# Mutations in an antibody Fv against a bacterial MscS domain-containing protein

The target was a bacterial mechanosensitive ion channel MscS domain-containing protein, and the sequence used may represent one domain of it.

Target sequence: MTINIDTLSEDELVDLNRRIVERLRFLQHMRAHKQMLEFRVGDRVTFQGDGRGTVEGMLTRYNRRTVTIVTDDGRQWNVSPSLLSRVTAAGKEPHASSNVIRLK

Starting Fv, heavy-chain and light-chain variable domains: VH: EVQLVQSGAEVKKPGSSVKVSCKASGGNFRNYPISWVRQAPGQGLEWMGVIFIKDRYSDYAQKFQGRVTITADESTSTAYMELSSLRSEDTAVYYCARPLTPNINDGLYYWGQGTLVTVSS VL: NFMLTQPHSVSESPGKTVTISCTRSSGNIGSSNVQWYQQRPGSAPTTVIYRNSERASGVPDRFSGSIDSSSNSASLTISGLKTEDEADYYCQSLDIPDDEYVFGGGTKLTVL

The two are predicted to dock like this:
């Protein structure tokens, strides 16, 4: 840490705090985008639904804070990508974890 | 049954801050986003922002950027909204609300009872 | 961003049917789901319709919701009006891709 805050005026401290908060939000947003980049449009995904257990669908769009999933029952879900898991293609068991997903 | 119970009414002076709590029960707290919505007297509903609790990610409507902070404490299943630099036009009822499922496209389903914040000299 | 426009007030007699409109200013009403909230005086909002037409738990069948792409609008229809239906009603939709909730201005329903 090379910043000495003890020499800053009150106005400079307020401005620094605002800048720090903005930077932290930007880094937090980048982390969410990194999670979005893990999944691609066309991926089949699963996530925890509305008490019926897991729900399966296709990722169709990236949004500011969520992704859009069209589920097999035709509903449009806008959910955080952190809730998603990849669906292994039917009839194909993965031998190891893979970031490659088949479109159906 | 999901319930959202908010902290009690507050009277604040201009320039101060308020922190409203919203305790959730009856569900898996971390899996659902929580939004904050306010309503000034005689006015409509206004969305302020949201927290995605599992992600520890909050974001806000542009009008409130820089003045609002939304946080959550998983150990107590409680969300918080803090609004700073209060003005008389911030006098409103503040609601926390949550969707039925993690799907924000379904809007808000469970509502807290509301917290009146009055900003006056 | 878009706006949702509702009539300021509507009124109708007990037993009759009322329809409250919610018109989207830009983009397609069908791009995201429409919700309807009821707010009685001094109370928090409660959800009556979600996903355009699904009734929330405990909401009577006389409440129904629909969307109409030709007028770019949603509608809340309340049949068999009761005095307990007197409330403010708000429509709401999600602004995609910005993930922001947009509320209509609200409609005061009077049952005379």
């Amino acid at each position: 840490m090379t910043i000495n805050i003890d020499t800053l005026s009150e106005d400079e401290l307020v401005d620094l705090n605002r800048r720090i908060v903005e930077r932290l939000r930007f880094l937090q947003h980048m982390r969410a985008h990194k999670q979005m980049l893990e999944f691609r449009v066309g991926d089949r995904v699963t996530f925890q639904g509305d008490g019926r257990g897991t729900v399966e669908g296709m990722l169709t769009r990236y949004n500011r804070r969520t992704v859009t999933i069209v589920t097999d029952d035709g509903r449009q879900w806008n959910v955080s990508p952190s809730l998603l898991s990849r669906v292994t293609a039917a009839g194909k068991e993965p031998h190891a974890s893979s970031n490659v997903i088949r479109l159906k | 049954e999901v319930q959202l119970v908010q902290s009690g009414a507050e009277v604040k002076k201009p320039g101060s801050s308020v922190k409203v709590s919203c305790k959730a029960s009856g569900g898996n707290f971390r899996n659902y986003p929580i939004s904050w919505v306010r309503q000034a007297p005689g006015q409509g509903l206004e969305w302020m922002g949201v927290i995605f609790i599992k992600d520890r990610y909050s974001d806000y409507a542009q009008k409130f950027q820089g003045r609002v902070t939304i946080t959550a404490d998983e150990s107590t299943s409680t969300a918080y909204m803090e609004l700073s630099s209060l003005r008389s036009e911030d006098t409103a009822v503040y609601y926390c609300a949550r969707p039925l499922t993690p799907n924000i496209n379904d809007g808000l389903y469970y509502w807290g009872q509301g917290t009146l914040v009055t900003v006056s000299s | 961003n878009f706006m949702l426009t509702q009539p300021h007030s509507v009124s109708e007699s007990p037993g009759k049917t009322v329809t409250i409109s919610c018109t989207r200013s830009s983009g397609n009403i069908g791009s995201s789901n429409v919700q309807w909230y009821q707010q009685r005086p001094g109370s928090a909002p409660t959800t009556v319709i979600y996903r355009n037409s699904e009734r929330a738990s405990g909401v009577p069948d006389r409440f129904s919701g629909s969307i109409d792409s030709s007028s770019n609008s949603a509608s809340l229809t309340i049949s068999g009006l009761k005095t307990e239906d007197e409330a403010d009603y708000y429509c709401q939709s999600l602004d995609i891709p910005d993930d922001e909730y947009v509320f209509g201005g609200g409609t005061k329903l009077t049952v005379l």

Residues are numbered sequentially along each chain, rather than by an antibody convention. The site on the target included a positively charged loop running from Asn63 through Arg64 and Arg65 to Thr66, a strand from Arg75 to Val79, and the stretch from Ser80 to Leu83. Helical residues and a loop carrying Asp50 bordered it.

All structures and outcomes here are computational predictions, and real binding may differ. Each variant was made from the current lead, initially the starting Fv, and its mutations were carried forward only if it improved on that lead.

## Heavy-chain Asn105Ser

Asn105, in CDR-H3, hydrogen-bonded to the backbone of target Gln76 and rested against Asn78. Serine was predicted to leave binding about the same. It only grazed those residues, and light-chain contacts with target Gln76 and Arg61 also disappeared, suggesting that these interactions contributed little.

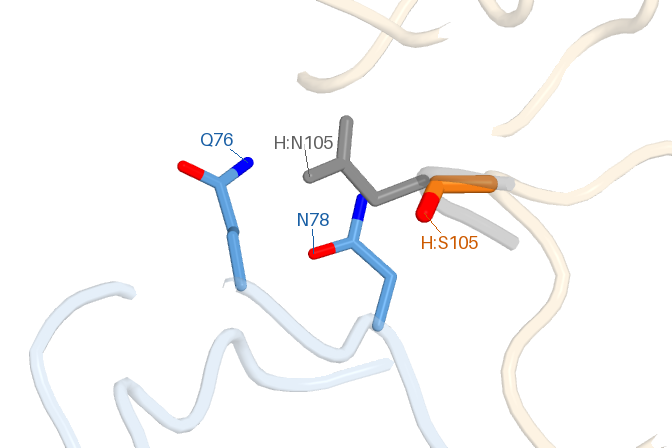
Heavy-chain Asn105Ser is shown near target Gln76 and Asn78, with the old side chain gray, the new one orange and target residues blue. Throughout, dashed lines are the polar contacts of just the one model drawn; the text follows the consensus of the predictions, so the two can differ.

## Light-chain Ser31Thr

In CDR-L1, Ser31 used its backbone to hydrogen-bond to target Gln76. No real change in binding was expected with threonine. The bond persisted, presumably because the extra methyl group left the backbone undisturbed.

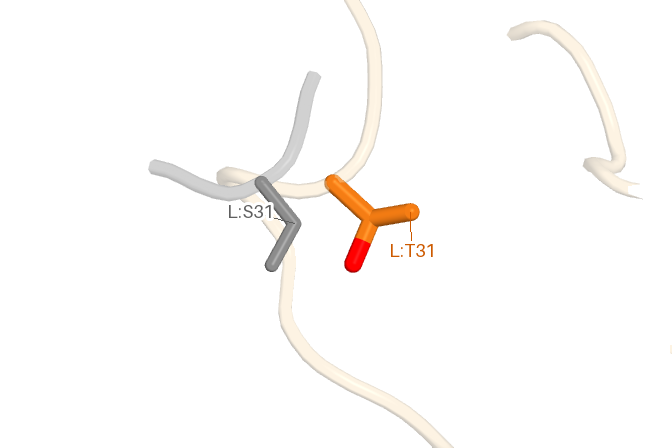
Light-chain Ser31Thr is shown with no target residue close enough to draw.

## Heavy-chain Arg56Lys

Arg56, in CDR-H2, had no consistent contact with the target. The lysine variant was expected to bind about as well. Lysine kept the positive charge and likewise found no steady partner.

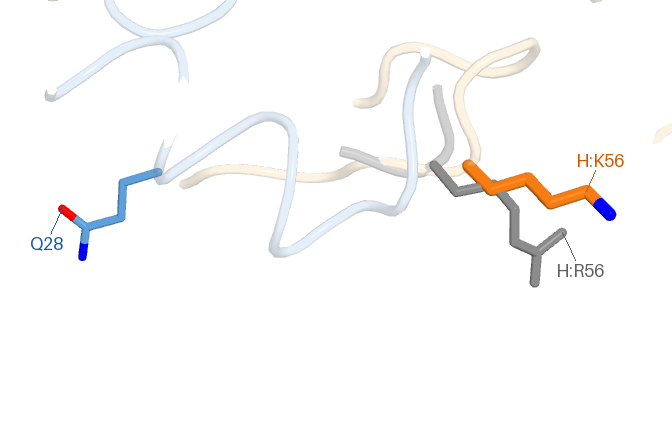
Heavy-chain Arg56Lys is shown near target Gln28.

## Heavy-chain Tyr57Phe

Tyr57, in CDR-H2, lay against target His29 and Arg65 and hydrogen-bonded to His29. Removing its hydroxyl left predicted binding essentially unchanged. Phenylalanine lost the bond but kept the packing and also touched target Met30, so the ring seemed sufficient.

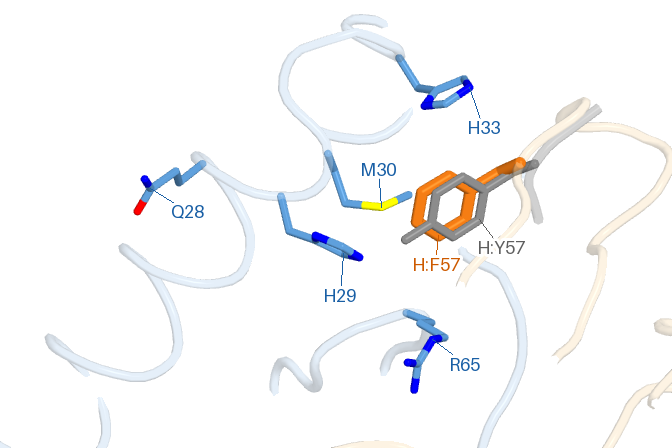
Heavy-chain Tyr57Phe is shown among target Gln28, His29, Met30, His33 and Arg65.

## Heavy-chain Ile104Val

Ile104, in CDR-H3, sat against target Thr66 and Asn78 and shared a backbone-to-backbone hydrogen bond with Asn78. Valine was predicted to make little difference to binding. The shorter side chain no longer reached Thr66, but the interactions with Asn78 survived and were apparently enough.

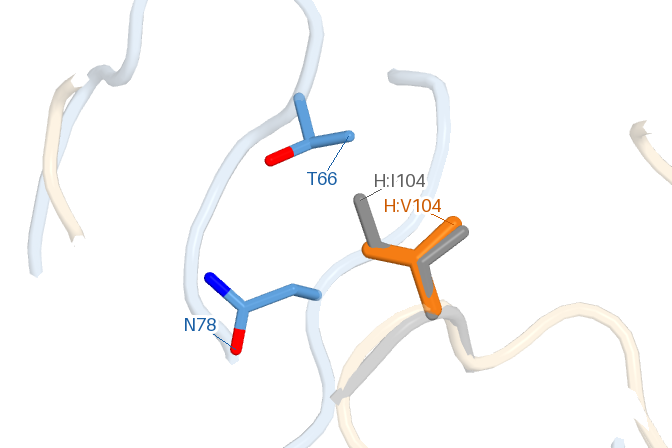
Heavy-chain Ile104Val is shown beside target Thr66 and Asn78.

## Heavy-chain Asn103Ser

Asn103, in CDR-H3, leaned on target Trp77 and hydrogen-bonded to the backbone at Gln76 and Asn78. Serine was predicted to strengthen binding, and this variant became the current lead.

Ser103 retained the Trp77 and Asn78 contacts but gave up Gln76, while heavy-chain Lys54 gained a hydrogen bond to the backbone of target Ser82. A smaller residue may have let the loop settle more comfortably against the target strand.

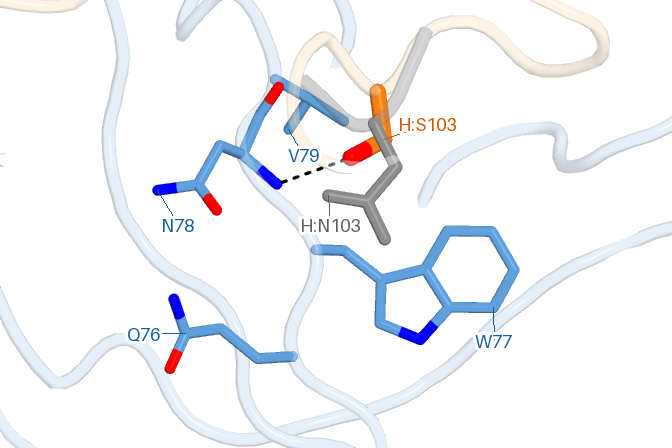
Heavy-chain Asn103Ser is shown along target Gln76, Trp77, Asn78 and Val79.

## Light-chain Ser31Gly

This mutation removed the side chain of Ser31, whose backbone bonded to target Gln76. Expected binding stayed level with the current lead. Glycine only brushed Gln76, while light-chain Arg51 came against target Trp77. The lost bond was probably minor, or else offset by that contact.

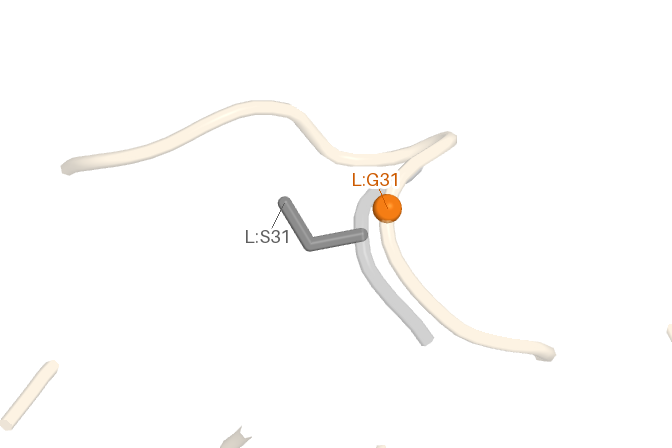
Light-chain Ser31Gly is shown without any target residue in drawing range.

## Heavy-chain Ser103Thr with light-chain Glu54Gln, Asp99Leu and Glu100Lys

Heavy-chain Ser103 contacted target Trp77 and Asn78, and light-chain Glu54, in CDR-L2, formed a salt bridge with target Arg75. In CDR-L3, Asp99 nestled against target Arg65 and Thr66 in a network of hydrogen bonds, while Glu100 skimmed Arg65. Together, the mutations were predicted to weaken binding greatly.

The variant could not be placed reliably on the target, so its contacts were unknown. Stripping away acidic groups and adding a lysine plausibly suited this arginine-rich surface poorly, although no single mutation could be blamed.

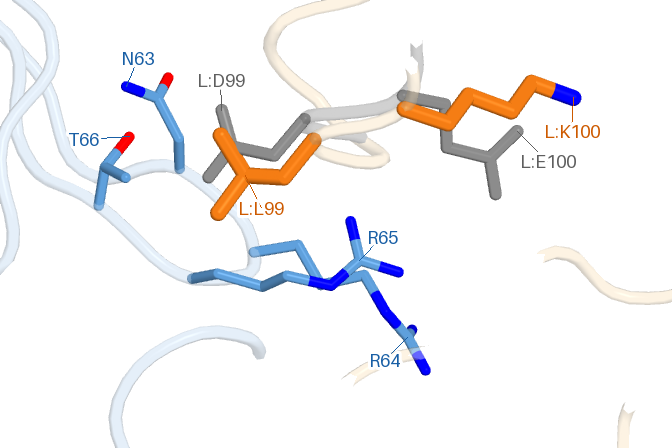
Light-chain Asp99Leu and Glu100Lys are shown near target Asn63, Arg64, Arg65 and Thr66, with the variant laid onto the earlier design's pose.

## Light-chain Glu100Asp

Glu100, in CDR-L3, made only glancing contact with target Arg65. With aspartate there, the Fv was expected to be a stronger binder, and it became the current lead, retaining heavy-chain Ser103.

Asp100 formed a salt bridge with Arg65. Since the charge was unchanged, the likely benefit was geometric: the shorter side chain held its carboxylate where the arginine could meet it.

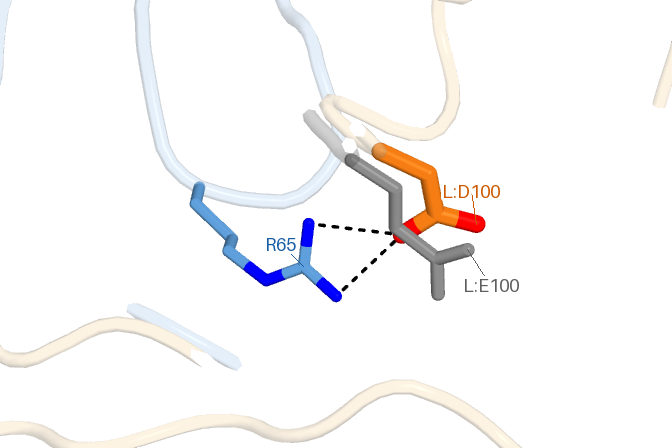
Light-chain Glu100Asp is shown beside target Arg65.

## Heavy-chain Phe52His, Lys54Leu and Ser103Asn with light-chain Pro97Asp

In CDR-H2, Phe52 pressed against target Arg65, Thr66 and Ser80, and Lys54 bonded to the backbone of target Ser82. Heavy-chain Ser103 met target Trp77 and Asn78. Light-chain Pro97 touched target Asn63 and paired backbones with Arg64. The combination was predicted to weaken binding and was dropped.

His52 scarcely reached the phenylalanine's former partners. Leu54 lay against target Ser82 and Leu83, and Asn103 regained its bond to target Gln76. Asp97 kept the backbone pairing, adding a salt bridge to target Arg61 and a backbone bond to Arg25. Lost aromatic packing or the return of asparagine may have outweighed these gains.

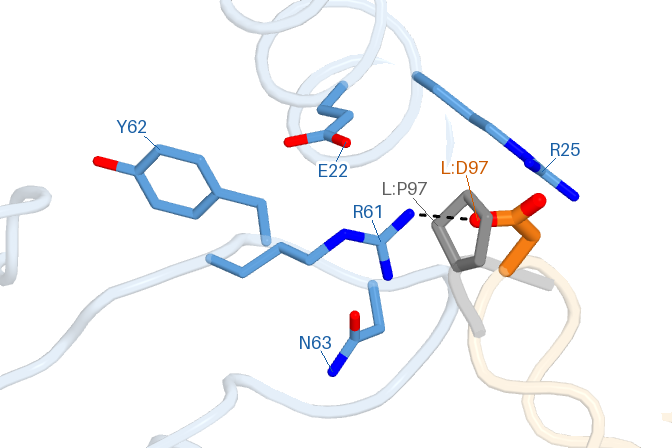
Light-chain Pro97Asp is shown among target Glu22, Arg25, Arg61, Tyr62 and Asn63.

## Heavy-chain Tyr32Trp

Tyr32, in CDR-H1, hydrogen-bonded to target Asp50. Tryptophan was predicted neither to strengthen nor to weaken binding. It lost that bond and merely brushed target Gly49, and light-chain Arg51 stopped leaning on target Arg75. These contacts therefore appeared dispensable.

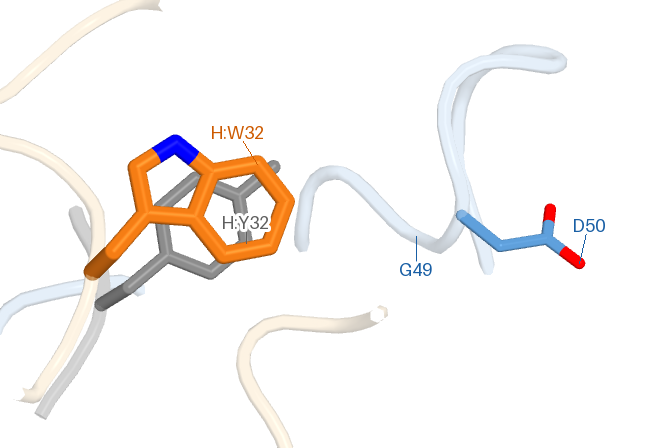
Heavy-chain Tyr32Trp is shown near target Gly49 and Asp50.

## Heavy-chain Tyr57Phe in the updated background

In the current lead, Tyr57 rested on target His29 and Arg65 without a hydrogen bond. Phenylalanine again gave about the same predicted binding. It kept that packing, consistent with the hydroxyl adding little in this pose.

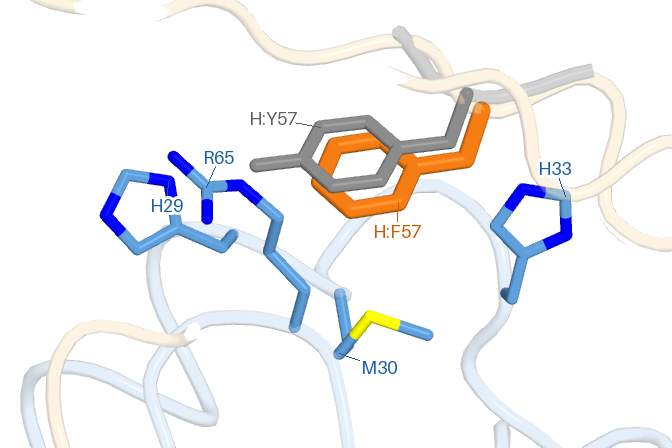
Heavy-chain Tyr57Phe is shown with target His29, Met30, His33 and Arg65.

## Heavy-chain Leu100Lys, Pro102Val and Ser103Asn with light-chain Asn28Ser

In CDR-H3, Leu100 grazed target Asp50, Pro102 touched target Leu83, and Ser103 met target Trp77 and Asn78. Asn28, in CDR-L1, had no lasting target contact. This variant was expected to be a comparable binder, so the current lead stood.

Lys100 formed no salt bridge with Asp50, and Ser28 remained unengaged. Val102 reached target Phe47 and Trp77 as well as Leu83, while heavy-chain Thr101 lost contact with Trp77. Asn103 again added a bond to target Gln76. Valine's broader packing may have offset a cost of asparagine, but the effects were not separated.

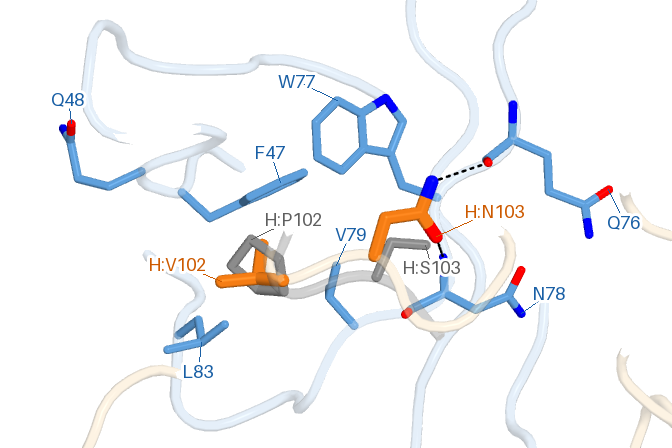
Heavy-chain Pro102Val and Ser103Asn are shown with target residues including Phe47, Gln76, Trp77, Asn78 and Leu83.

## Heavy-chain Ser103Arg

Ser103 lay against target Trp77 and bonded to the backbone of Asn78. The arginine variant was expected to be a much weaker binder.

Arg103 still touched Trp77 and bonded to the backbone of target Gln76, but it brought a positive charge close to target Arg75. Repulsion and bulk probably outweighed the contacts gained by heavy-chain Trp47 and Asn105.

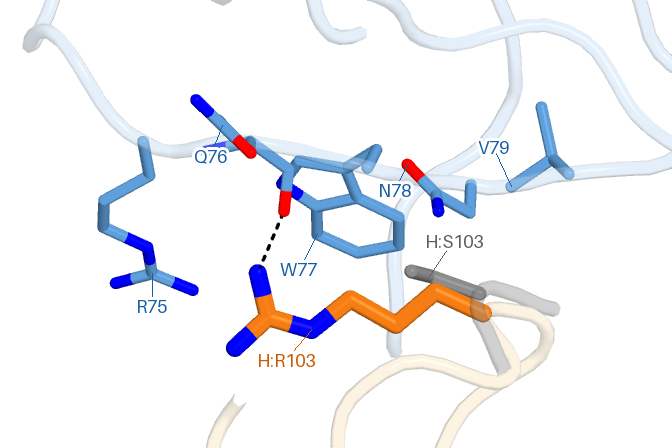
Heavy-chain Ser103Arg is shown along target Arg75, Gln76, Trp77, Asn78 and Val79.

## Heavy-chain Tyr32His and Asp55Glu with light-chain Ser31Thr and Asp99Pro

Heavy-chain Tyr32 bonded to target Asp50, and Asp55, in CDR-H2, to target His33, Ser80 and Ser82. Light-chain Ser31 bonded to target Gln76, while light-chain Asp99 held target Arg65 and Thr66. A large weakening of binding was predicted.

His32 kept its bond, Glu55 kept the serines but lost His33, and Thr31 hardly met Gln76. Pro99 only skimmed target Arg64 and Arg65, and hydrogen bonds from light-chain Asp98 and heavy-chain Asn105 also vanished. Proline lacks both a carboxylate and a backbone NH, making disruption of CDR-L3 a plausible cause, though it was not tested alone.

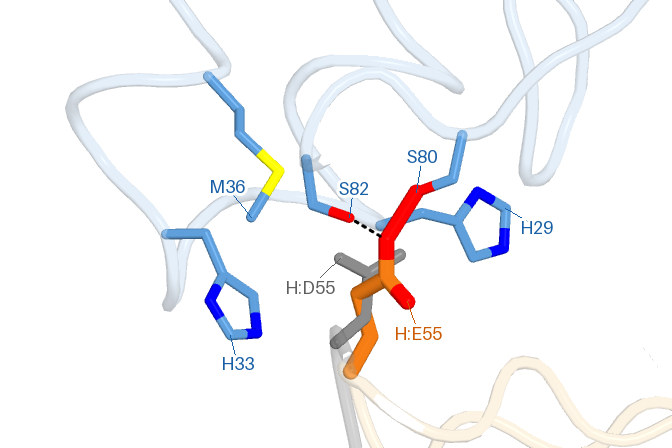
Heavy-chain Asp55Glu is shown among target His29, His33, Met36, Ser80 and Ser82.

## Heavy-chain Ile104Pro

Ile104 contacted target Thr66 and Asn78 and paired its backbone with that of Asn78. Proline was predicted to weaken binding sharply.

The packing remained, but the backbone bond disappeared, as did the bond from heavy-chain Asn105 to target Gln76. Valine had earlier preserved the pairing at no apparent cost, so this position probably depended on a backbone NH and conformation that proline could not supply.

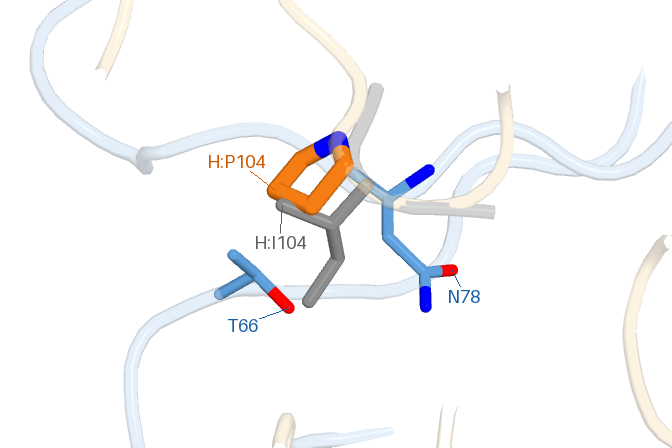
Heavy-chain Ile104Pro is shown beside target Thr66 and Asn78.

## Heavy-chain Asp55Gly, Arg98Ser and Ser103Gly with light-chain Asp98Ile

Heavy-chain Asp55 engaged target His33, Ser80 and Ser82. In CDR-H3, Arg98 had no steady target partner, and Ser103 met target Trp77 and Asn78. Light-chain Asp98 bonded through its backbone to target Arg65. The variant was expected to be a stronger binder and became the current lead.

The backbone of Gly55 bonded to target Gln35 and Ser82, while heavy-chain Lys54 and Arg56 reached target Leu83 and Arg31, respectively. Ser98 stayed unengaged, Gly103 only brushed the target strand, and Ile98 kept the backbone bond. Light-chain packing against target Arg61, Arg75 and Asn78 was lost. The glycines may have allowed the heavy-chain loops to reseat, but the credit belonged to the combination.

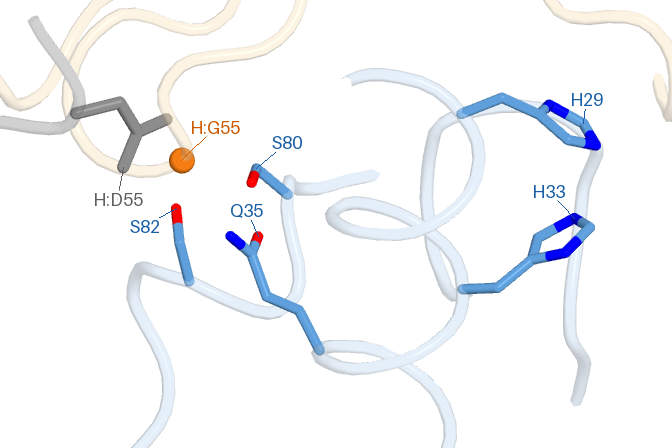
Heavy-chain Asp55Gly is shown among target His29, His33, Gln35, Ser80 and Ser82.

## The resulting Fv

That variant was the best overall, carrying heavy-chain Asp55Gly, Arg98Ser and Asn103Gly and light-chain Asp98Ile and Glu100Asp relative to the start. It was expected to be a much stronger binder than the starting Fv, although its interface was predicted with only moderate confidence.

Final Fv: VH: EVQLVQSGAEVKKPGSSVKVSCKASGGNFRNYPISWVRQAPGQGLEWMGVIFIKGRYSDYAQKFQGRVTITADESTSTAYMELSSLRSEDTAVYYCASPLTPGINDGLYYWGQGTLVTVSS VL: NFMLTQPHSVSESPGKTVTISCTRSSGNIGSSNVQWYQQRPGSAPTTVIYRNSERASGVPDRFSGSIDSSSNSASLTISGLKTEDEADYYCQSLDIPIDDYVFGGGTKLTVL

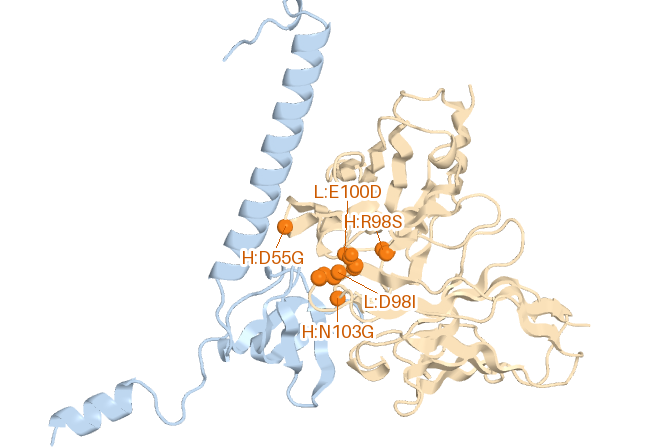
The whole final complex is shown with the target pale blue, the binder pale orange and side chains that differ from the start as orange spheres.

## What this target wants from a binder

The predictions favored acidic side chains around the target's Arg64 to Thr66 loop. Heavy-chain Asp59 and light-chain Asp100 supplied salt bridges, with aspartate preferred to glutamate at the latter position, and light-chain Asp99 supplied hydrogen bonds. Light-chain residues 97 and 98 bonded through their backbones. Aromatic rings at heavy-chain 52 and 57 also met target Arg65, and either tyrosine or phenylalanine served at 57 in the backgrounds tested.

Along the target strand, the predictions favored a small, uncharged residue at heavy-chain 103, followed by isoleucine or valine with its backbone free to pair with target Asn78. Glycine at heavy-chain 55 and 103 was supported only as part of a combination.

The clearest things to avoid were arginine at heavy-chain 103, near target Arg75, and proline at heavy-chain 104. Replacing light-chain Asp99 or heavy-chain Phe52, or putting a positive charge at light-chain 100, also looked unfavorable, though that evidence came only from variants with several mutations.